# Reshaping a minibinder for a Rieske domain-containing protein

A glutamate sits on a strand of our target, a Rieske domain-containing protein from Zunongwangia, offering a negative charge beside small hydrophobic side chains. Facing it is a helical minibinder of 73 residues.

Target sequence: MKRFLFYSLLSILITGCSASDDGRYNNPNLVDVNFQYRINIESAEFNQLQFPGNQVAIYYEGVGIGGVVVYNVNNDLYLAYELSDPNHIPNPNCPGMTMNGIEATCSCEGNVYNIVTGEQVEGDGEYAMKAYRVETNGRLITISN

Starting binder: SLEEVLRAAQRIKEHFPESARAAEIASIVVEYVRRNPGLEEKAYQFLQLIIEEMNDVMRRRAARKGLPYQLVQ

That glutamate is the target's E119. All structures and outcomes here are computed rather than measured, so real binding may differ. Each mutant carries replacements in the binder and is compared with the working design, the best so far.

## M to N at position 54, R to K at position 60

The binder's M54 rests on target T117 and E119, while R60 forms salt bridges with E103 and E122 and touches V121.

Q: Should these replacements be avoided?

A: Yes, predicted binding drops sharply. No reliable pose emerges, and the two effects cannot be separated.

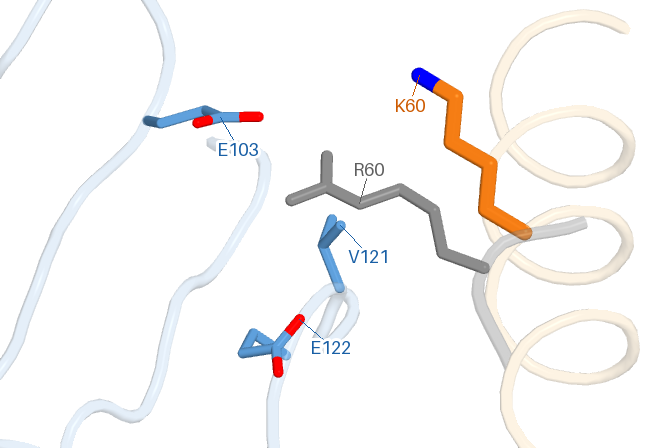
R to K at position 60, with the old side chain gray, the new one orange and target E103, V121 and E122 blue. Dashes in these pictures mark polar contacts in a single prediction; the text goes by what most predictions agree on, which may be fewer bonds.

## F to R at position 46

F46, on the binder's third helix, lies against target V73.

Q: What would you expect from this mutant?

A: Expect much weaker binding, with no dependable pose. A charged arginine probably makes a poor partner for the hydrophobic valine.

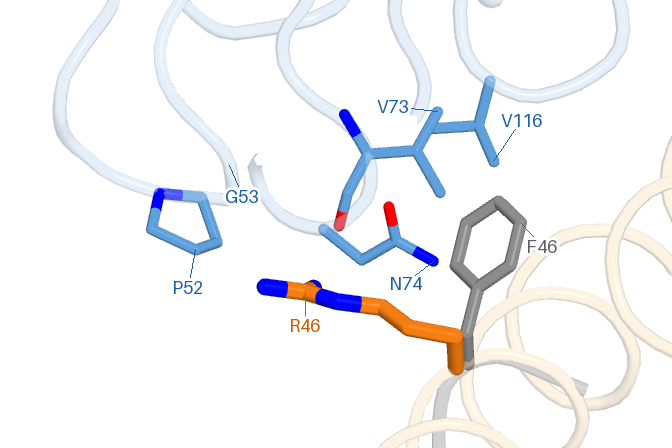
F to R at position 46, near target V73, N74 and V116.

## Y to V at position 32, R to M at position 61

The binder's Y32 has no steady partner. R61 forms a salt bridge with target E119 and a hydrogen bond to the Q120 backbone.

Q: Do these replacements strengthen binding?

A: No, modelled binding gets weaker and the pose is uncertain. Methionine cannot form that salt bridge, though either replacement could contribute.

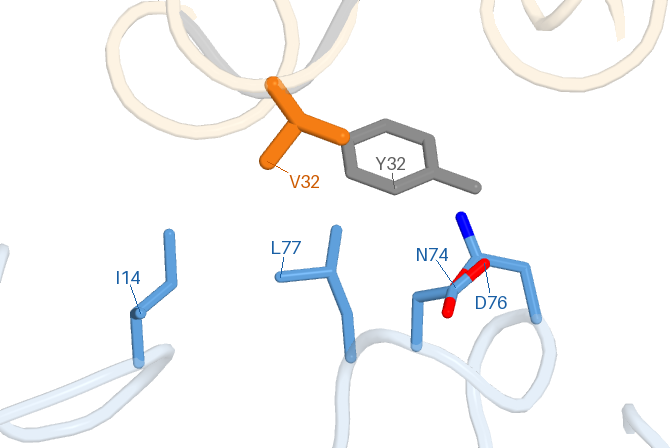
Y to V at position 32, laid onto the earlier pose near target N74, D76 and L77.

## R to N at position 61

Here only R61, the partner of target E119 and Q120, changes.

Q: Is binding lost?

A: Yes, predicted binding declines, without a settled pose. Asparagine likely lacks both the reach and the charge to engage E119.

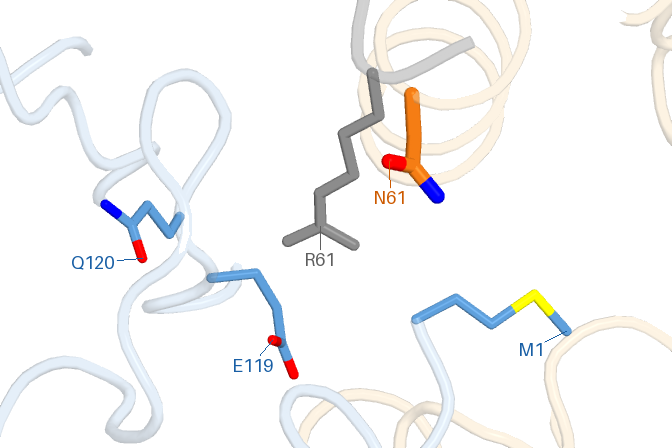
R to N at position 61, beside target E119 and Q120.

## K to E at position 42, I to L at position 50

On the third helix, K42 makes no consistent contact and I50 only grazes target V116.

Q: Should this pair be avoided?

A: No, it greatly boosts predicted binding and becomes the working design. L50 settles against target V116 and T117, while E42 just brushes N74. Leucine's shape may fit this patch better, but neither replacement is tested alone.

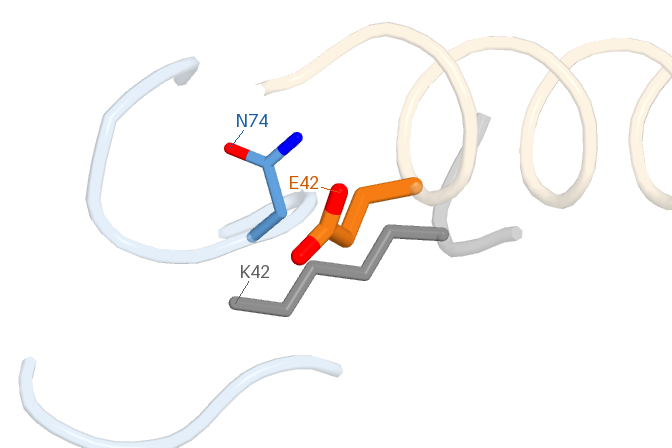
K to E at position 42, beside target N74.

## A to H at position 20, E to N at position 53

The binder's A20 has no steady contact. E53 hydrogen-bonds to target N114 and touches V116.

Q: What would you expect with both replaced?

A: Expect weaker binding, likely. N53 keeps the hydrogen bond and H20 finds no lasting partner, but the binder shifts, separating F46 from target V73 and L50 from T117. That lost packing may explain the decline.

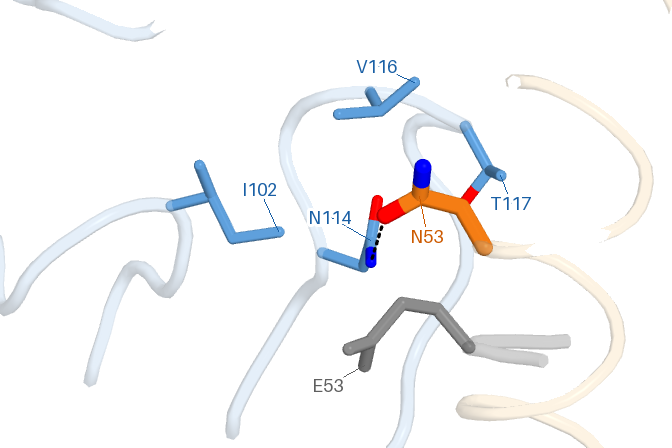
E to N at position 53, among target I102, N114, V116 and T117.

## E to N at position 53 alone

This mutant keeps A20 and replaces only E53, the partner of target N114 and V116.

Q: Does this strengthen binding?

A: Yes, predicted binding is far stronger, and N53 joins the working design. It keeps both contacts and adds packing against N114. Elsewhere, Y32 gains a hydrogen bond to target D76 and R64 a salt bridge to D124, although L49 leaves V116 and R64 releases the V121 backbone.

Shedding a negative charge probably helps against this acidic surface. The comparison also points to H20 as the previous mutant's liability.

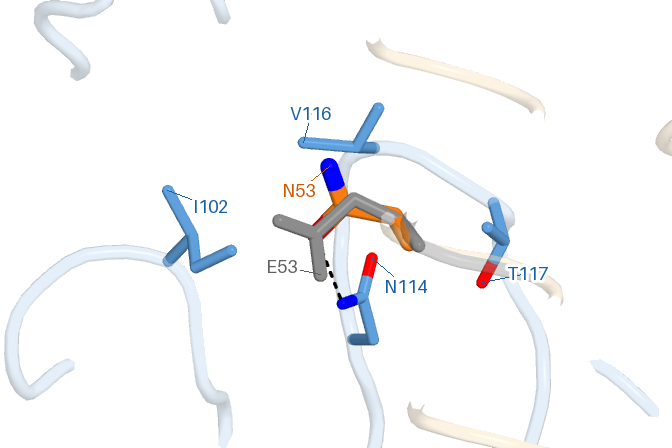
E to N at position 53, with target I102, N114, V116 and T117.

## Y to F at position 32

Y32, on the second helix, now touches and hydrogen-bonds to target D76.

Q: Is binding lost with phenylalanine here?

A: Yes, computed binding declines steeply. F32 contacts target D76 and L77 but has no hydroxyl to donate a hydrogen bond, and R64 loses its salt bridge to D124. A ring alone seems insufficient.

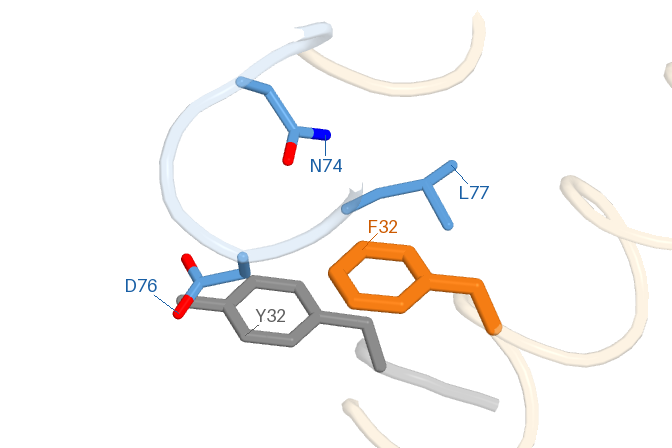
Y to F at position 32, near target N74, D76 and L77.

## R to I at position 21, R to H at position 61

The binder's R21 lies against target Y81 and hydrogen-bonds to it. R61 holds E119 and the Q120 backbone.

Q: Should these replacements be avoided?

A: Yes, predicted binding drops heavily, leaving no trustworthy pose. Removing two positive charges plausibly weakens attraction to the acidic site.

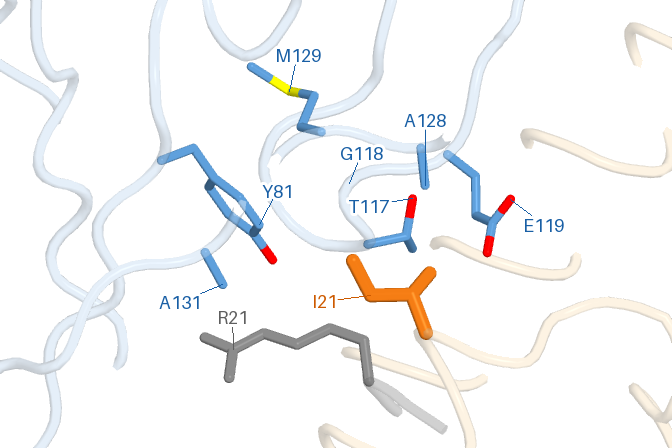
R to I at position 21, near target Y81, T117, E119 and M129.

## S to M at position 19, E to H at position 24

S19, in a binder loop, hydrogen-bonds to target E119. E24 has no regular partner.

Q: What would you expect from this pair?

A: Expect far weaker binding. M19 touches E119 without the hydrogen bond, H24 meets target C17, and the pose shifts, taking Y32 away from D76. The missing hydrogen bonds may be responsible, but either replacement could drive the shift.

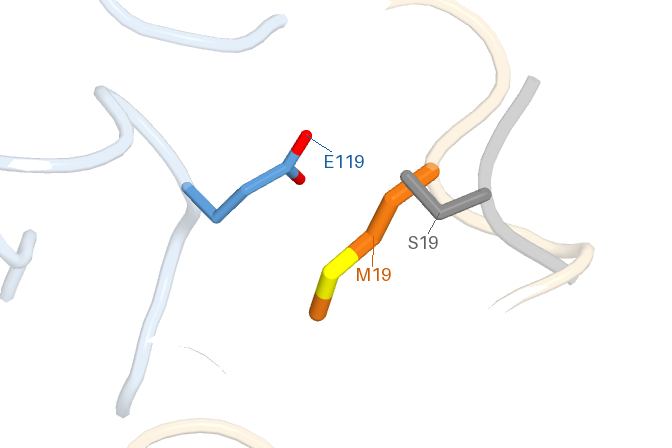
S to M at position 19 beside target E119, with the old binder laid onto the new pose.

## M to I at position 54

M54 reaches from the third helix to target T117 and E119.

Q: Does isoleucine strengthen binding?

A: No, modelled binding gets much weaker, with no clear pose. Hydrophobicity is apparently not enough: methionine's long, flexible chain may fit where a branched one cannot.

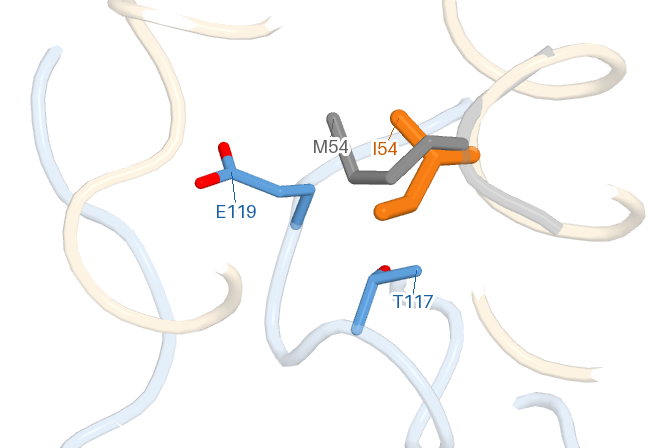
M to I at position 54, laid onto the earlier pose beside target T117 and E119.

## R to K at positions 60 and 61

These binder arginines form salt bridges with target E103 and E119, respectively.

Q: Is binding lost with lysines?

A: Yes, predicted binding falls sharply. In a shifted pose, K60 still pairs with E103, but K61 gives up E119 and Q120 for V121. Since charge is unchanged, arginine's reach and broad hydrogen-bonding tip probably matter.

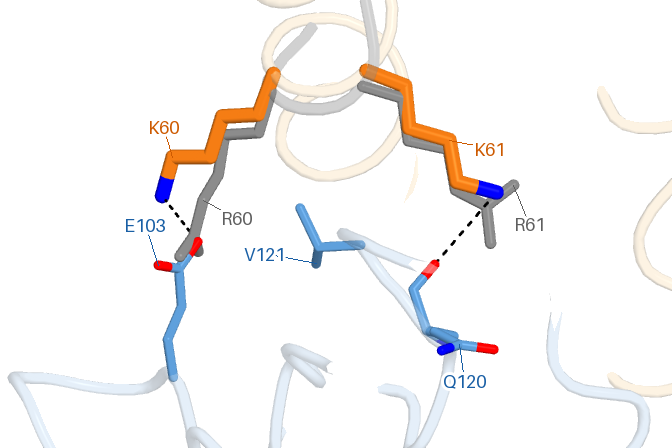
R to K at positions 60 and 61 near target E103, Q120 and V121, with the old binder laid onto the new pose.

## I to F at position 25, R to Y at position 64

The binder's I25 rests on target T117. R64 hydrogen-bonds to the G123 backbone and pairs with D124.

Q: Should these replacements be avoided?

A: Yes, computed binding drops greatly. The binder moves, F25 meets target I14 instead, and Y64 lies on E122 and G123 without arginine's polar bonds. Extra bulk, lost charge or both could be the cause.

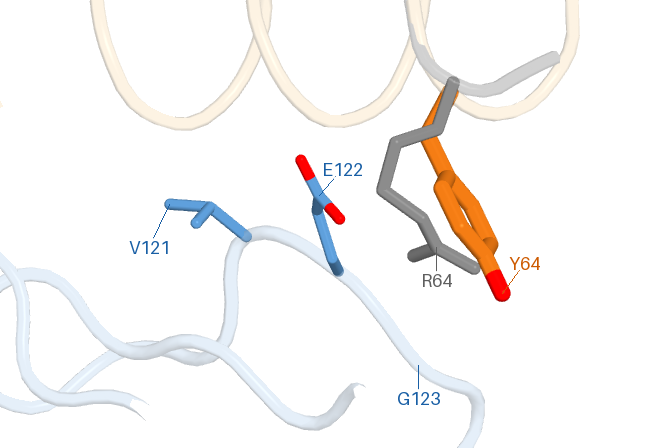
R to Y at position 64 near target V121, E122 and G123, with the old binder laid onto the new pose.

## M to R at position 54, R to A at position 60

The binder's M54 contacts target T117 and E119, while R60 engages E103 and V121.

Q: What would you expect here?

A: Expect much weaker binding, in a different pose. R54 forms a salt bridge with E119, and A60 retains only V121. The new charge pair apparently cannot make up for the lost T117 and E103 contacts.

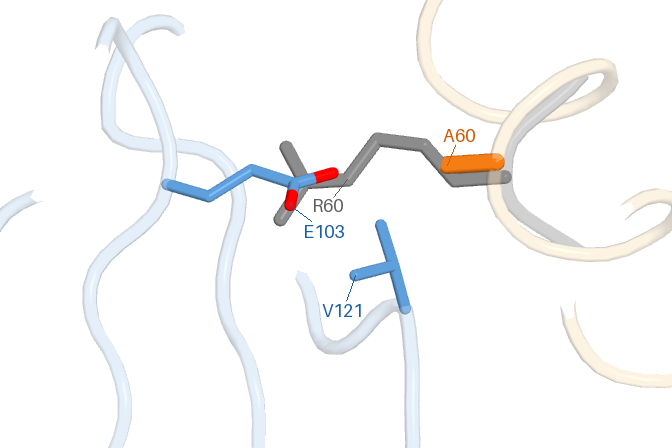
R to A at position 60 near target E103 and V121, with the old binder laid onto the new pose.

## Y to H at position 32, A to L at position 43

The binder's Y32 hydrogen-bonds to target D76, and A43 has no stable contact.

Q: Does this pair strengthen binding?

A: Yes, it strengthens predicted binding, and both enter the working design. H32 keeps the D76 hydrogen bond and also touches L77, while L43 rests on target N74. Nearby, binder L39 meets D76 and E42 hydrogen-bonds to N74. Fuller coverage of this target loop probably helps, though the credit cannot be divided.

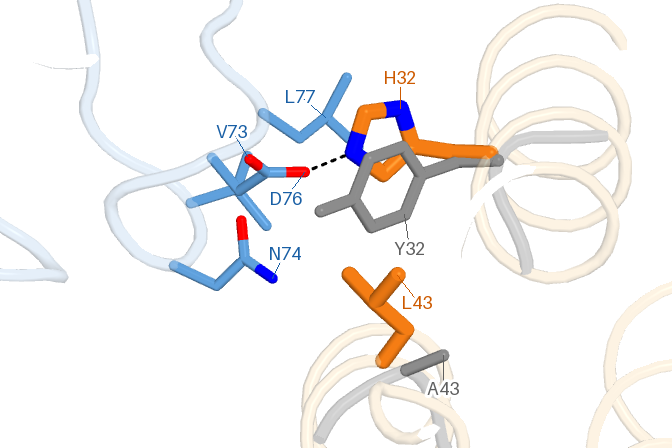
Y to H at position 32 and A to L at position 43, with target V73, N74, D76 and L77.

## E to G at position 18, L to G at position 71

Both residues lie in binder loops, without steady target contacts.

Q: Is binding lost with glycines?

A: No, predicted binding stays about the same. Neither glycine engages the target, which likely explains the result. The working design is unchanged.

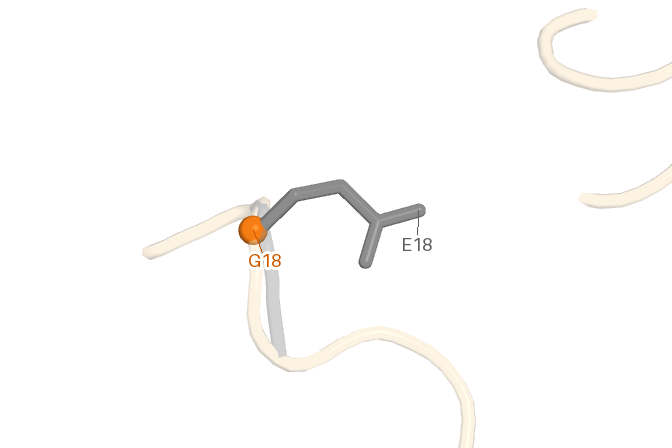
E to G at position 18, with no target residue close enough to draw.

## What this target wants

The best design carries K to E at position 42, I to L at position 50, E to N at position 53, Y to H at position 32 and A to L at position 43. It is predicted to bind far better than the start, with a confidently modelled interface.

Final binder: SLEEVLRAAQRIKEHFPESARAAEIASIVVEHVRRNPGLEEELYQFLQLLIENMNDVMRRRAARKGLPYQLVQ

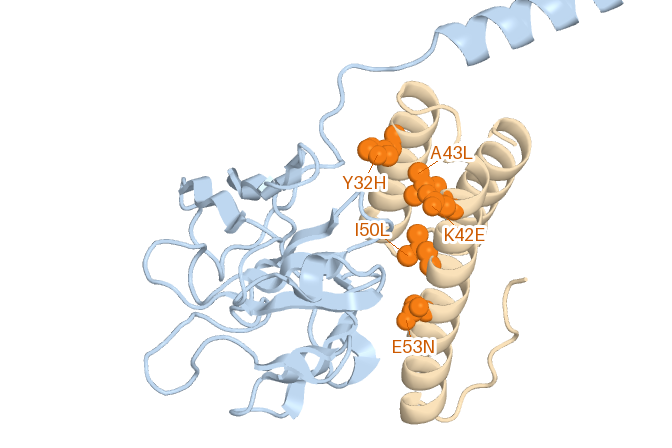
The final complex, with the target pale blue, the binder pale orange and side chains that differ from the start as orange spheres.

The predictions favor a hydrophobic stripe along the binder's third helix: F46 on target V73 and V116, L50 on V116 and T117, and flexible M54 on T117 and E119. Beside it, neutral N53 suits target N114 better than glutamate does.

They also favor arginines at 60, 61 and 64, facing target E103, E119 and the nearby backbone, though only R61 is tested alone. Binder S19 and R21 add hydrogen bonds to E119 and Y81. At the target's N74 to L77 loop, the preferred combination is a ring that can donate a hydrogen bond at binder position 32 and leucine at 43.

The modelled results argue against arginine at 46, isoleucine at 54, phenylalanine at 32, histidine at 20, and swapping both arginines at 60 and 61 for lysines.